Mutating an antibody against a pseudouridine synthase

The target is a pseudouridine synthase from Gammaproteobacteria, possibly just one domain of it: MSDVRYPALLRALQELKQQMQQQDLWSQVAPSEKALASTQPFCVDTLEFEQWLQFVMVPTFMRMMEQNLALPNQCDISPMAQHMWQQRYDTVQQQIKRIDTLISSGS

The starting binder is an antibody Fv with a heavy chain (HC) and a light chain (LC): VH: EVQLLESGGGLVQPGGSLRLSCAASGFAFSLYNMAWVRQAPGKGLEWVSLLNSIEDATYYADSVKGRFTISRDNSKNTLFLQMNRLRVEDTAVYFCVRLNPFTGDPSDLWGRGTLVTVSS VL: DIQMTQSPSTLSASVGDRVTMTCRASQTIYFFLAWYQQKPGKAPKLLIYQASKLQSGIPSRFSGSGSGTEFTLTISSLQPDDVATYYCQQYYDLYTFGLGTKVEIK

This is the structural model for those sequences.
Amino acid sequence: MSDVRYPALLRALQELKQQMQQQDLWSQVAPSEKALASTQPFCVDTLEFEQWLQFVMVPTFMRMMEQNLALPNQCDISPMAQHMWQQRYDTVQQQIKRIDTLISSGS
Amino acid sequence: EVQLLESGGGLVQPGGSLRLSCAASGFAFSLYNMAWVRQAPGKGLEWVSLLNSIEDATYYADSVKGRFTISRDNSKNTLFLQMNRLRVEDTAVYFCVRLNPFTGDPSDLWGRGTLVTVSS
Amino acid sequence: DIQMTQSPSTLSASVGDRVTMTCRASQTIYFFLAWYQQKPGKAPKLLIYQASKLQSGIPSRFSGSGSGTEFTLTISSLQPDDVATYYCQQYYDLYTFGLGTKVEIK
């Protein structure tokens, strides 16, 4: 059974990517597999926060939707964005908050 | 419907081996990080092992490193803990735990636990 | 290795009292702290994550605060159902649990 949040999530992820590209936060070079396998929250020991968004968060949600899998009912990424960026990249932070709200509204 | 169910605990002599299983249902098992946490009788909680869903990377507490092996079979939605060269201090209830698939936040999904007793 | 120190080890209070307990980390863990409730013979139950976020289904009388190295769990009005042992857990660098605070009714 597909999750009713899929269309809105897909749009939010596409808008996040667009905003990150406009702010030069979207990289052409992927991190190593070792860096992606970090045990720390948000891979804080091995990745910049924008790398975590691009190479961990976005692909995980995309894979869930592509495989028609249940989405989680909790998402709290905004506190990390506020910690790392404070008031920078406001349009990117707005999309992150939109994703948090969408996922945490659960079905 | 969403649940974790551990099995495979029992009584074993020091130096022996056991294999614990954790059957998962109701969620996309292969996308979640999974952990084993144990609790000795009358004691607090101690993490044992973590399996990261990206690359199936594995991590262990120093107290079990080299003796325990975490693994999973995604086709059967089952997490495993192979415990070798067991010691009396490994006596505990072992819990299977699901973690958030990307942030690393804990989830509310714990199994009921399975008791391992290491005694001569 | 990050050490977690909980205090007090035991706490007695009356029904309706405001109850607080603390958790100190040996180094900064930012906001990556969880609180659990455990009753005898049961698995731990997640109450709070990210230091202050209330888990779905948990009564609003539970709240968490703090960041860095100092954290507090508060029960605004203690109920008989709240008799349990409470554990903090850092998840910034693998996992470390505190030794627990046992809450009793006077």

The site spans the target's helices and loops, including the stretch from E33 to V44, a helical surface from W52 to Q67, the run from L69 to H83 and the C-terminal tail. Numbering is sequential along each chain, rather than by an antibody scheme, and residues labelled HC or LC belong to the binder. Every structure and outcome here is a prediction, and no binding was measured.

The first candidate, HC T103S/LC F32G, is disfavored by the calculation relative to the starting design. It trims a methyl group from CDR-H3 and removes an aromatic ring from CDR-L1. Neither design settles into a reliable position on the target, so contacts cannot explain the difference.

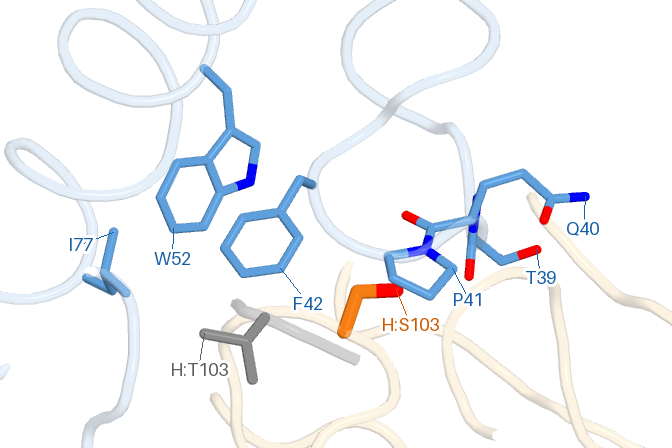
HC T103S near target P41, F42 and W52, with the old side chain gray, the new one orange and target residues blue. These views use one predicted model apiece and draw its polar contacts as dashes; the text counts only contacts that most of the models share.

HC L50Y is also inferior to the start by the score. It puts a larger, more polar side chain in CDR-H2, but the model still cannot place the antibody with confidence, and the reason for the decline is unclear.

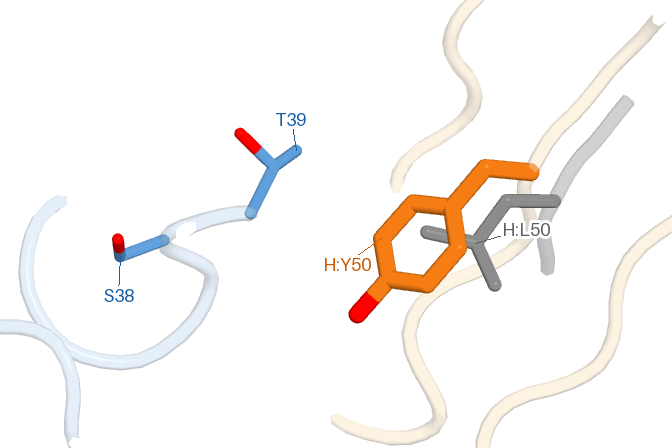
HC L50Y beside target S38 and T39.

HC N100D is predicted to diminish binding. An amide in CDR-H3 becomes a negatively charged group of nearly the same shape, again without a dependable complex to interpret. The starting design stays.

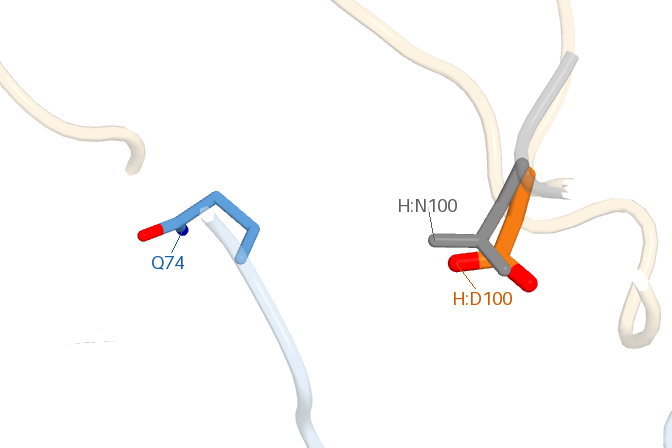
HC N100D with target Q74.

The calculation favors HC N52Q, which becomes the best design so far. With asparagine at this CDR-H2 position the complex was uncertain. Now it is well defined, with the glutamine hydrogen bonding to the backbone of target S38 and resting against T39. One extra methylene plausibly lets the amide reach that loop.

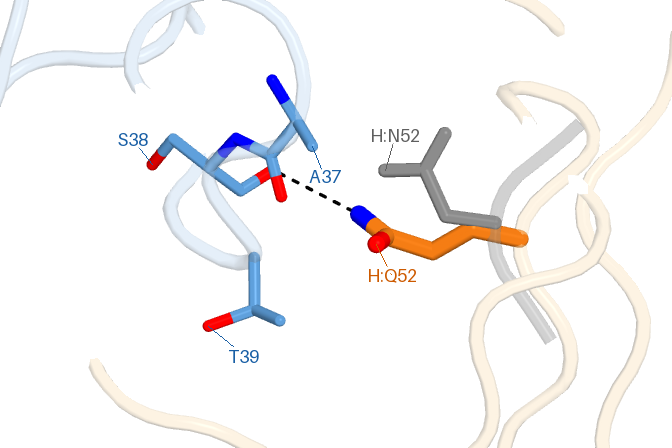
HC N52Q alongside target A37, S38 and T39.

Built on that design, HC Y59D/LC F32L is far inferior by the score. HC Y59 in CDR-H2 had been lying against target T39, and LC F32 against target P41 and F42. With both rings gone, the antibody has no clear placement. Lost packing is a likely cause, though either mutation could be responsible.

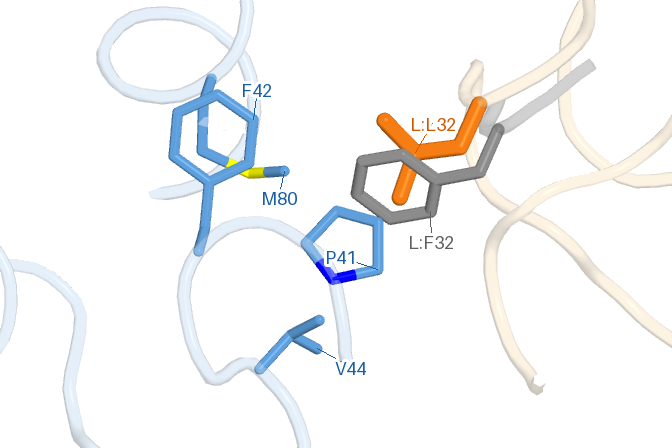
LC F32L near target P41, F42, V44 and M80.

HC S30D leaves predicted binding about the same. The serine in CDR-H1 had no consistent partner, whereas the aspartate forms a salt bridge with target R63, and the backbone of HC F102 gains a hydrogen bond to target W52. The new ion pair may only repay the cost of shedding water from its charges. The mutation is not kept.

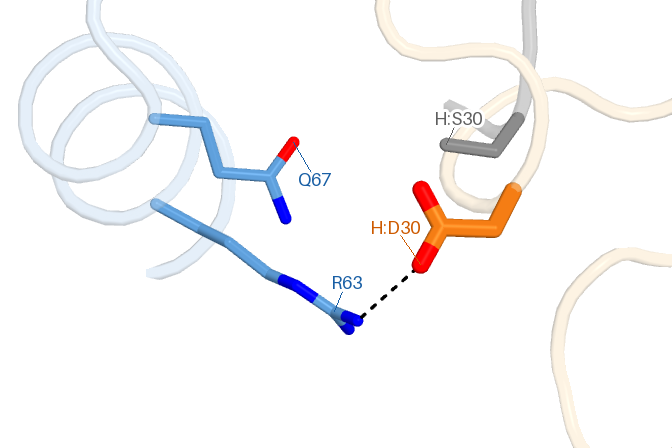
HC S30D with target R63 and Q67.

The calculation is similarly indifferent to LC Y49F. This framework tyrosine packs against target Q74 and D76 and hydrogen bonds to D76. Phenylalanine keeps the packing without the bond. Elsewhere, LC Y92 loses a hydrogen bond to target Q40 and the HC F102 backbone gains one to target W52. The hydroxyl appears dispensable, but the tyrosine stays.

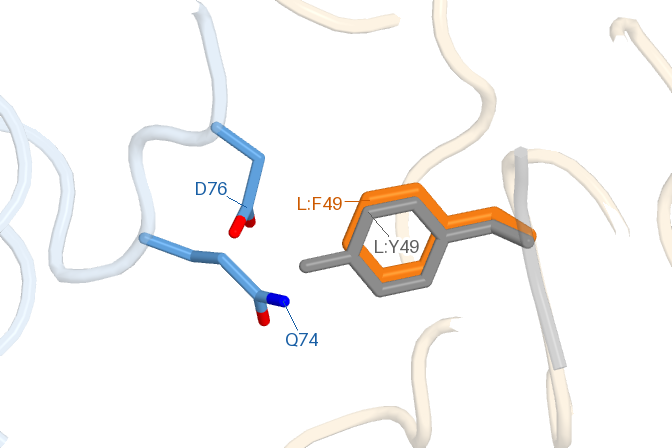
LC Y49F next to target Q74 and D76.

HC Y32M is disfavored by the calculation. The CDR-H1 tyrosine only grazes target P72, yet with methionine the placement becomes uncertain. So light a contact does not explain the result, although the ring might help support the antibody's own loops.

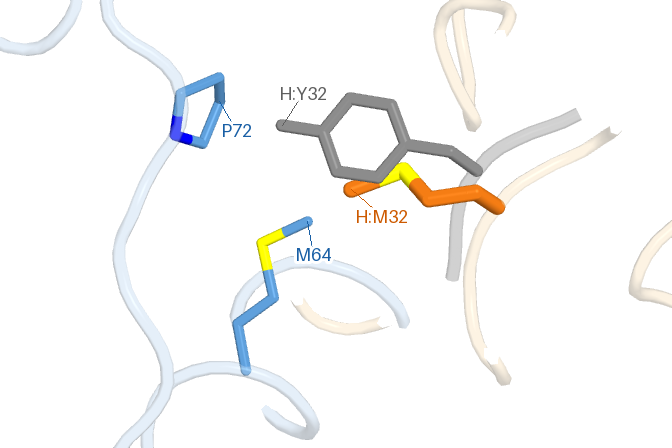
HC Y32M near target M64 and P72.

With HC P101K, the candidate is inferior by the score. The CDR-H3 proline had packed against target M64, and the lysine version yields no trustworthy complex. Proline restricts the backbone, so replacing it may loosen the loop as well as bring a charge to a hydrophobic patch.

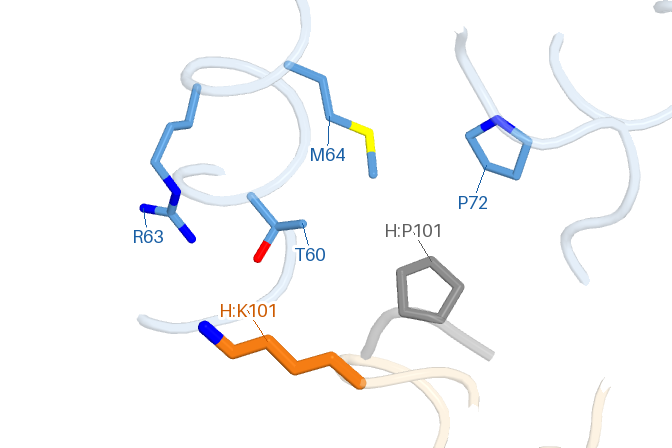
HC P101K among target T60, R63, M64 and P72.

HC Q52E/LC F32Y is predicted to diminish binding sharply. The defined complex disappears, and with it the contacts of HC Q52 with target S38 and T39 and of LC F32 with target P41 and F42. Glutamate cannot donate a hydrogen bond as glutamine does, and tyrosine adds a hydroxyl beside nonpolar rings. Either could hurt, and this pairing cannot separate them.

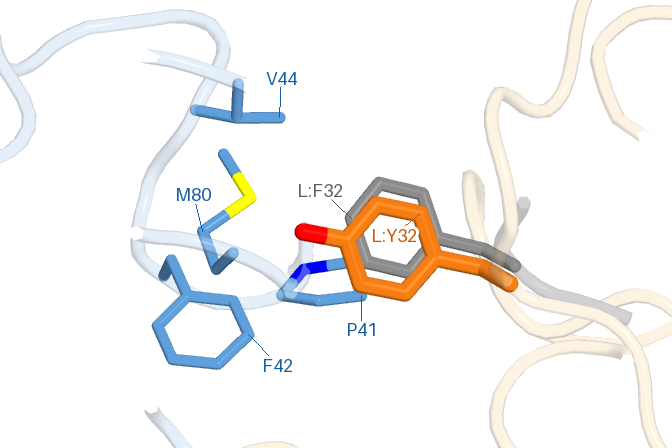
LC F32Y beside target P41, F42, V44 and M80.

LC Q55N is about level by the score. The glutamine in CDR-L2 hydrogen bonds to target Q74, which the shorter asparagine only brushes. That bond seems to contribute little, and the best design so far still carries only HC N52Q.

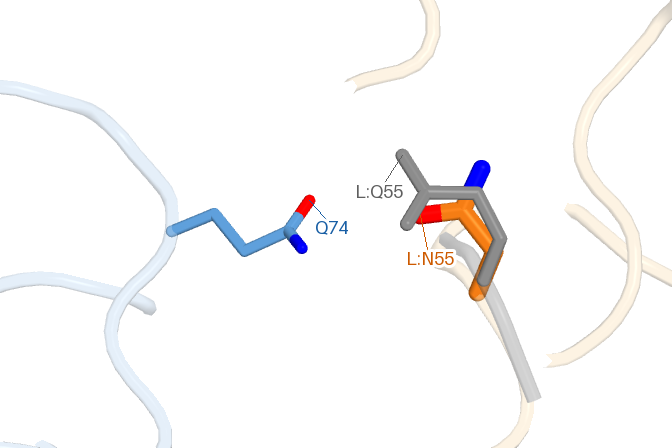
LC Q55N with target Q74.

HC D105N is predicted to boost binding greatly and is carried forward. The CDR-H3 aspartate sat at the edge of contact with target D76, while the asparagine lightly touches target T39, Q40 and P41. Removing a negative charge near another may relieve repulsion and let the loop settle differently.

The larger changes are around it. HC N100 now hydrogen bonds to the backbone of target Q74, and HC L50 packs against target T39. HC F102 leaves target W52 and takes over target M64 from HC P101, while HC T103 lets go of target F42. A residue with hardly any contact of its own can evidently reshape the modelled interface.

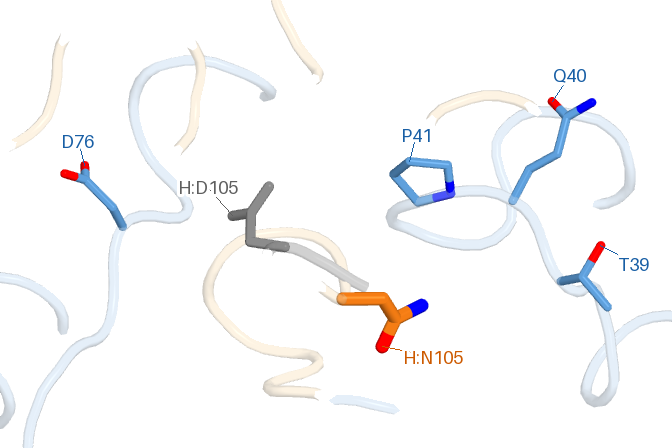
HC D105N with target T39, Q40, P41 and D76.

On this new background, LC Q55E makes no real difference to the calculation. The glutamine's packing against target Q74 fades to a glancing touch with glutamate, and the backbone of LC S56 loses its hydrogen bond to the same residue. The position again looks tolerant, and glutamine remains.

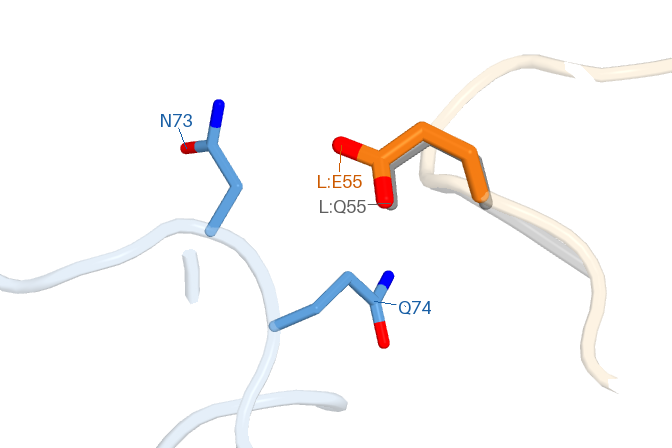
LC Q55E near target N73 and Q74.

Predicted binding holds steady with LC Y30F. The CDR-L1 tyrosine scarcely reaches target H83, whereas phenylalanine packs against it. The closer fit brings no evident benefit, perhaps because it lies at the rim of the site, and it is not adopted.

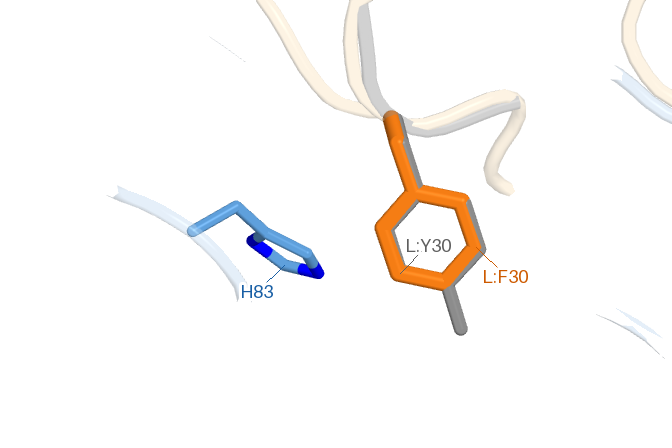
LC Y30F beside target H83.

HC T103I/LC S56K is superior by the score and becomes the best design so far. In CDR-H3, isoleucine lies against target Q74, C75 and D76 as threonine did, but with a more hydrophobic surface. In CDR-L2, lysine retains the serine's backbone hydrogen bond to target Q74, adds packing against N73, and reaches the target's tail to hydrogen bond with the backbone of S104 and G106. HC S30 also gains a hydrogen bond to target Q67.

A long, positively charged side chain suits the backbone carbonyls near the end of a helix. Still, neither mutation appears alone, so the gain belongs to the pair.

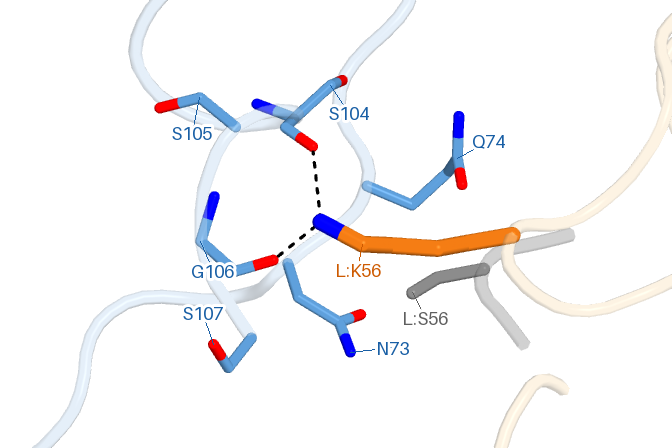
LC S56K with target N73, Q74, S104 and G106.

The calculation strongly disfavors HC P101E/HC G104N. The proline was only just touching target F42 and W52, and glutamate is similarly distant from target W52 and V56. Asparagine packs against target F42, where glycine had only skimmed P41 and F42. HC A28 gains packing on target M64, and LC K56 trades its packing on target N73 for a hydrogen bond to that residue's backbone. Meanwhile, HC S30 loses its bond to target Q67 and LC Q55 its packing on target Q74.

Proline and glycine both have unusual backbone preferences, so a disturbed CDR-H3 shape is a reasonable guess, as is the extra negative charge. Neither mutation can be singled out.

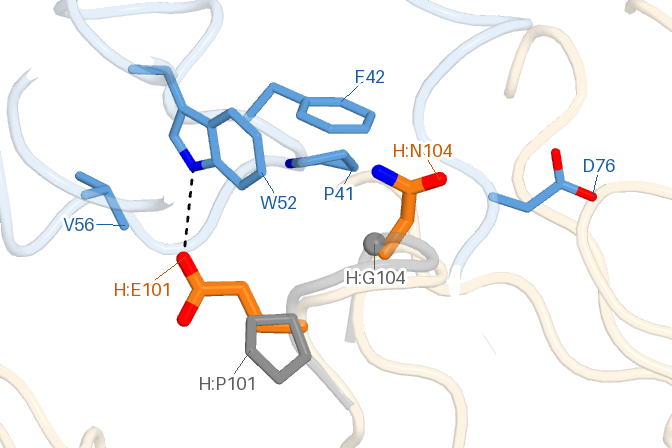
HC P101E/HC G104N among target P41, F42, W52, V56 and D76.

HC A28T/HC F102D is far inferior by the score. In CDR-H1, threonine keeps alanine's packing against target L69 and adds a hydrogen bond to the backbone of target A70. In CDR-H3, phenylalanine had nestled among target M57, T60, F61, M64, P72 and C75. Aspartate retains only C75 and the backbone-to-backbone hydrogen bond with target D76.

HC Q52 gains packing on target T39, but HC S30, L31 and Y32 lose their contacts with target Q67, R63 and M64, respectively. Putting a small charged group in a largely hydrophobic pocket is the likelier culprit, although the mutations are not tested separately.

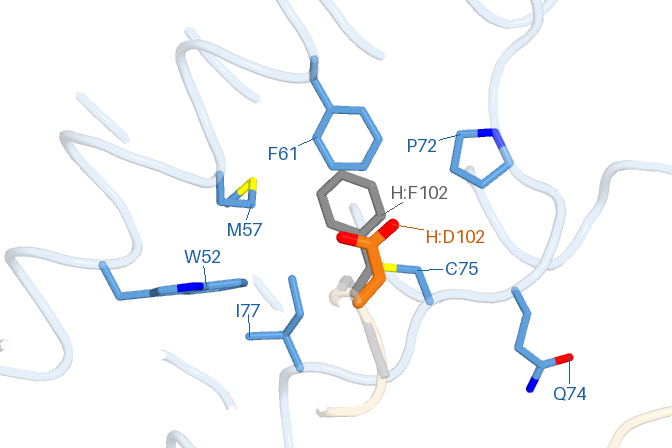
HC F102D near target W52, M57, F61, P72 and C75.

The best design overall carries HC N52Q/HC T103I/HC D105N/LC S56K. It is far superior to the start by the score and has a confidently predicted interface: VH: EVQLLESGGGLVQPGGSLRLSCAASGFAFSLYNMAWVRQAPGKGLEWVSLLQSIEDATYYADSVKGRFTISRDNSKNTLFLQMNRLRVEDTAVYFCVRLNPFIGNPSDLWGRGTLVTVSS VL: DIQMTQSPSTLSASVGDRVTMTCRASQTIYFFLAWYQQKPGKAPKLLIYQASKLQKGIPSRFSGSGSGTEFTLTISSLQPDDVATYYCQQYYDLYTFGLGTKVEIK

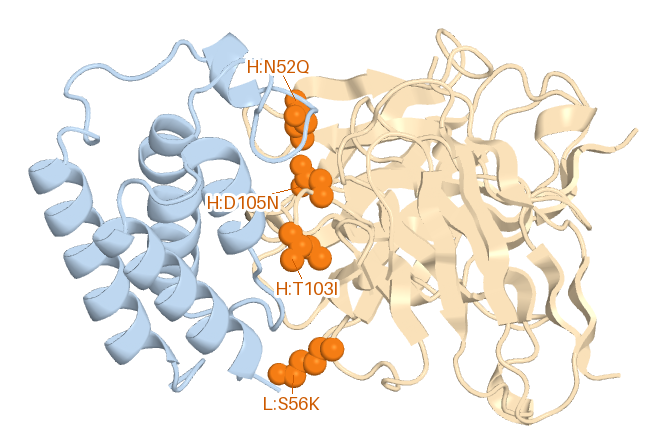
The final complex, with the target pale blue, the binder pale orange and the side chains that differ from the start as orange spheres.

For this target, the predictions favor an interface centered on CDR-H3. A large hydrophobic ring at HC F102 fills the pocket around target M57, F61 and M64, while HC N100 and I103 lie along target Q74 to D76. Neutral amides are preferred to aspartate at HC 100 and 105, and the loop fares best with HC P101 and G104 intact.

On one flank, the predictions favor glutamine at HC 52 to reach the backbone of target A37 and S38, with HC L50 and Y59 against target T39 and LC F32 against target P41 and F42. Elsewhere, HC Y32 sits on target M64, and lysine at LC 56, favored together with isoleucine at HC 103, reaches the target's tail. HC 30 and LC 30, 49 and 55 tolerate the substitutions tried, without gaining from them.

The things to avoid are charged replacements in CDR-H3 and the loss of aromatic rings that pack against the target, though much of that evidence comes from paired mutations. An extra salt bridge or hydrogen bond at the rim is not enough, by itself, to promise better predicted binding.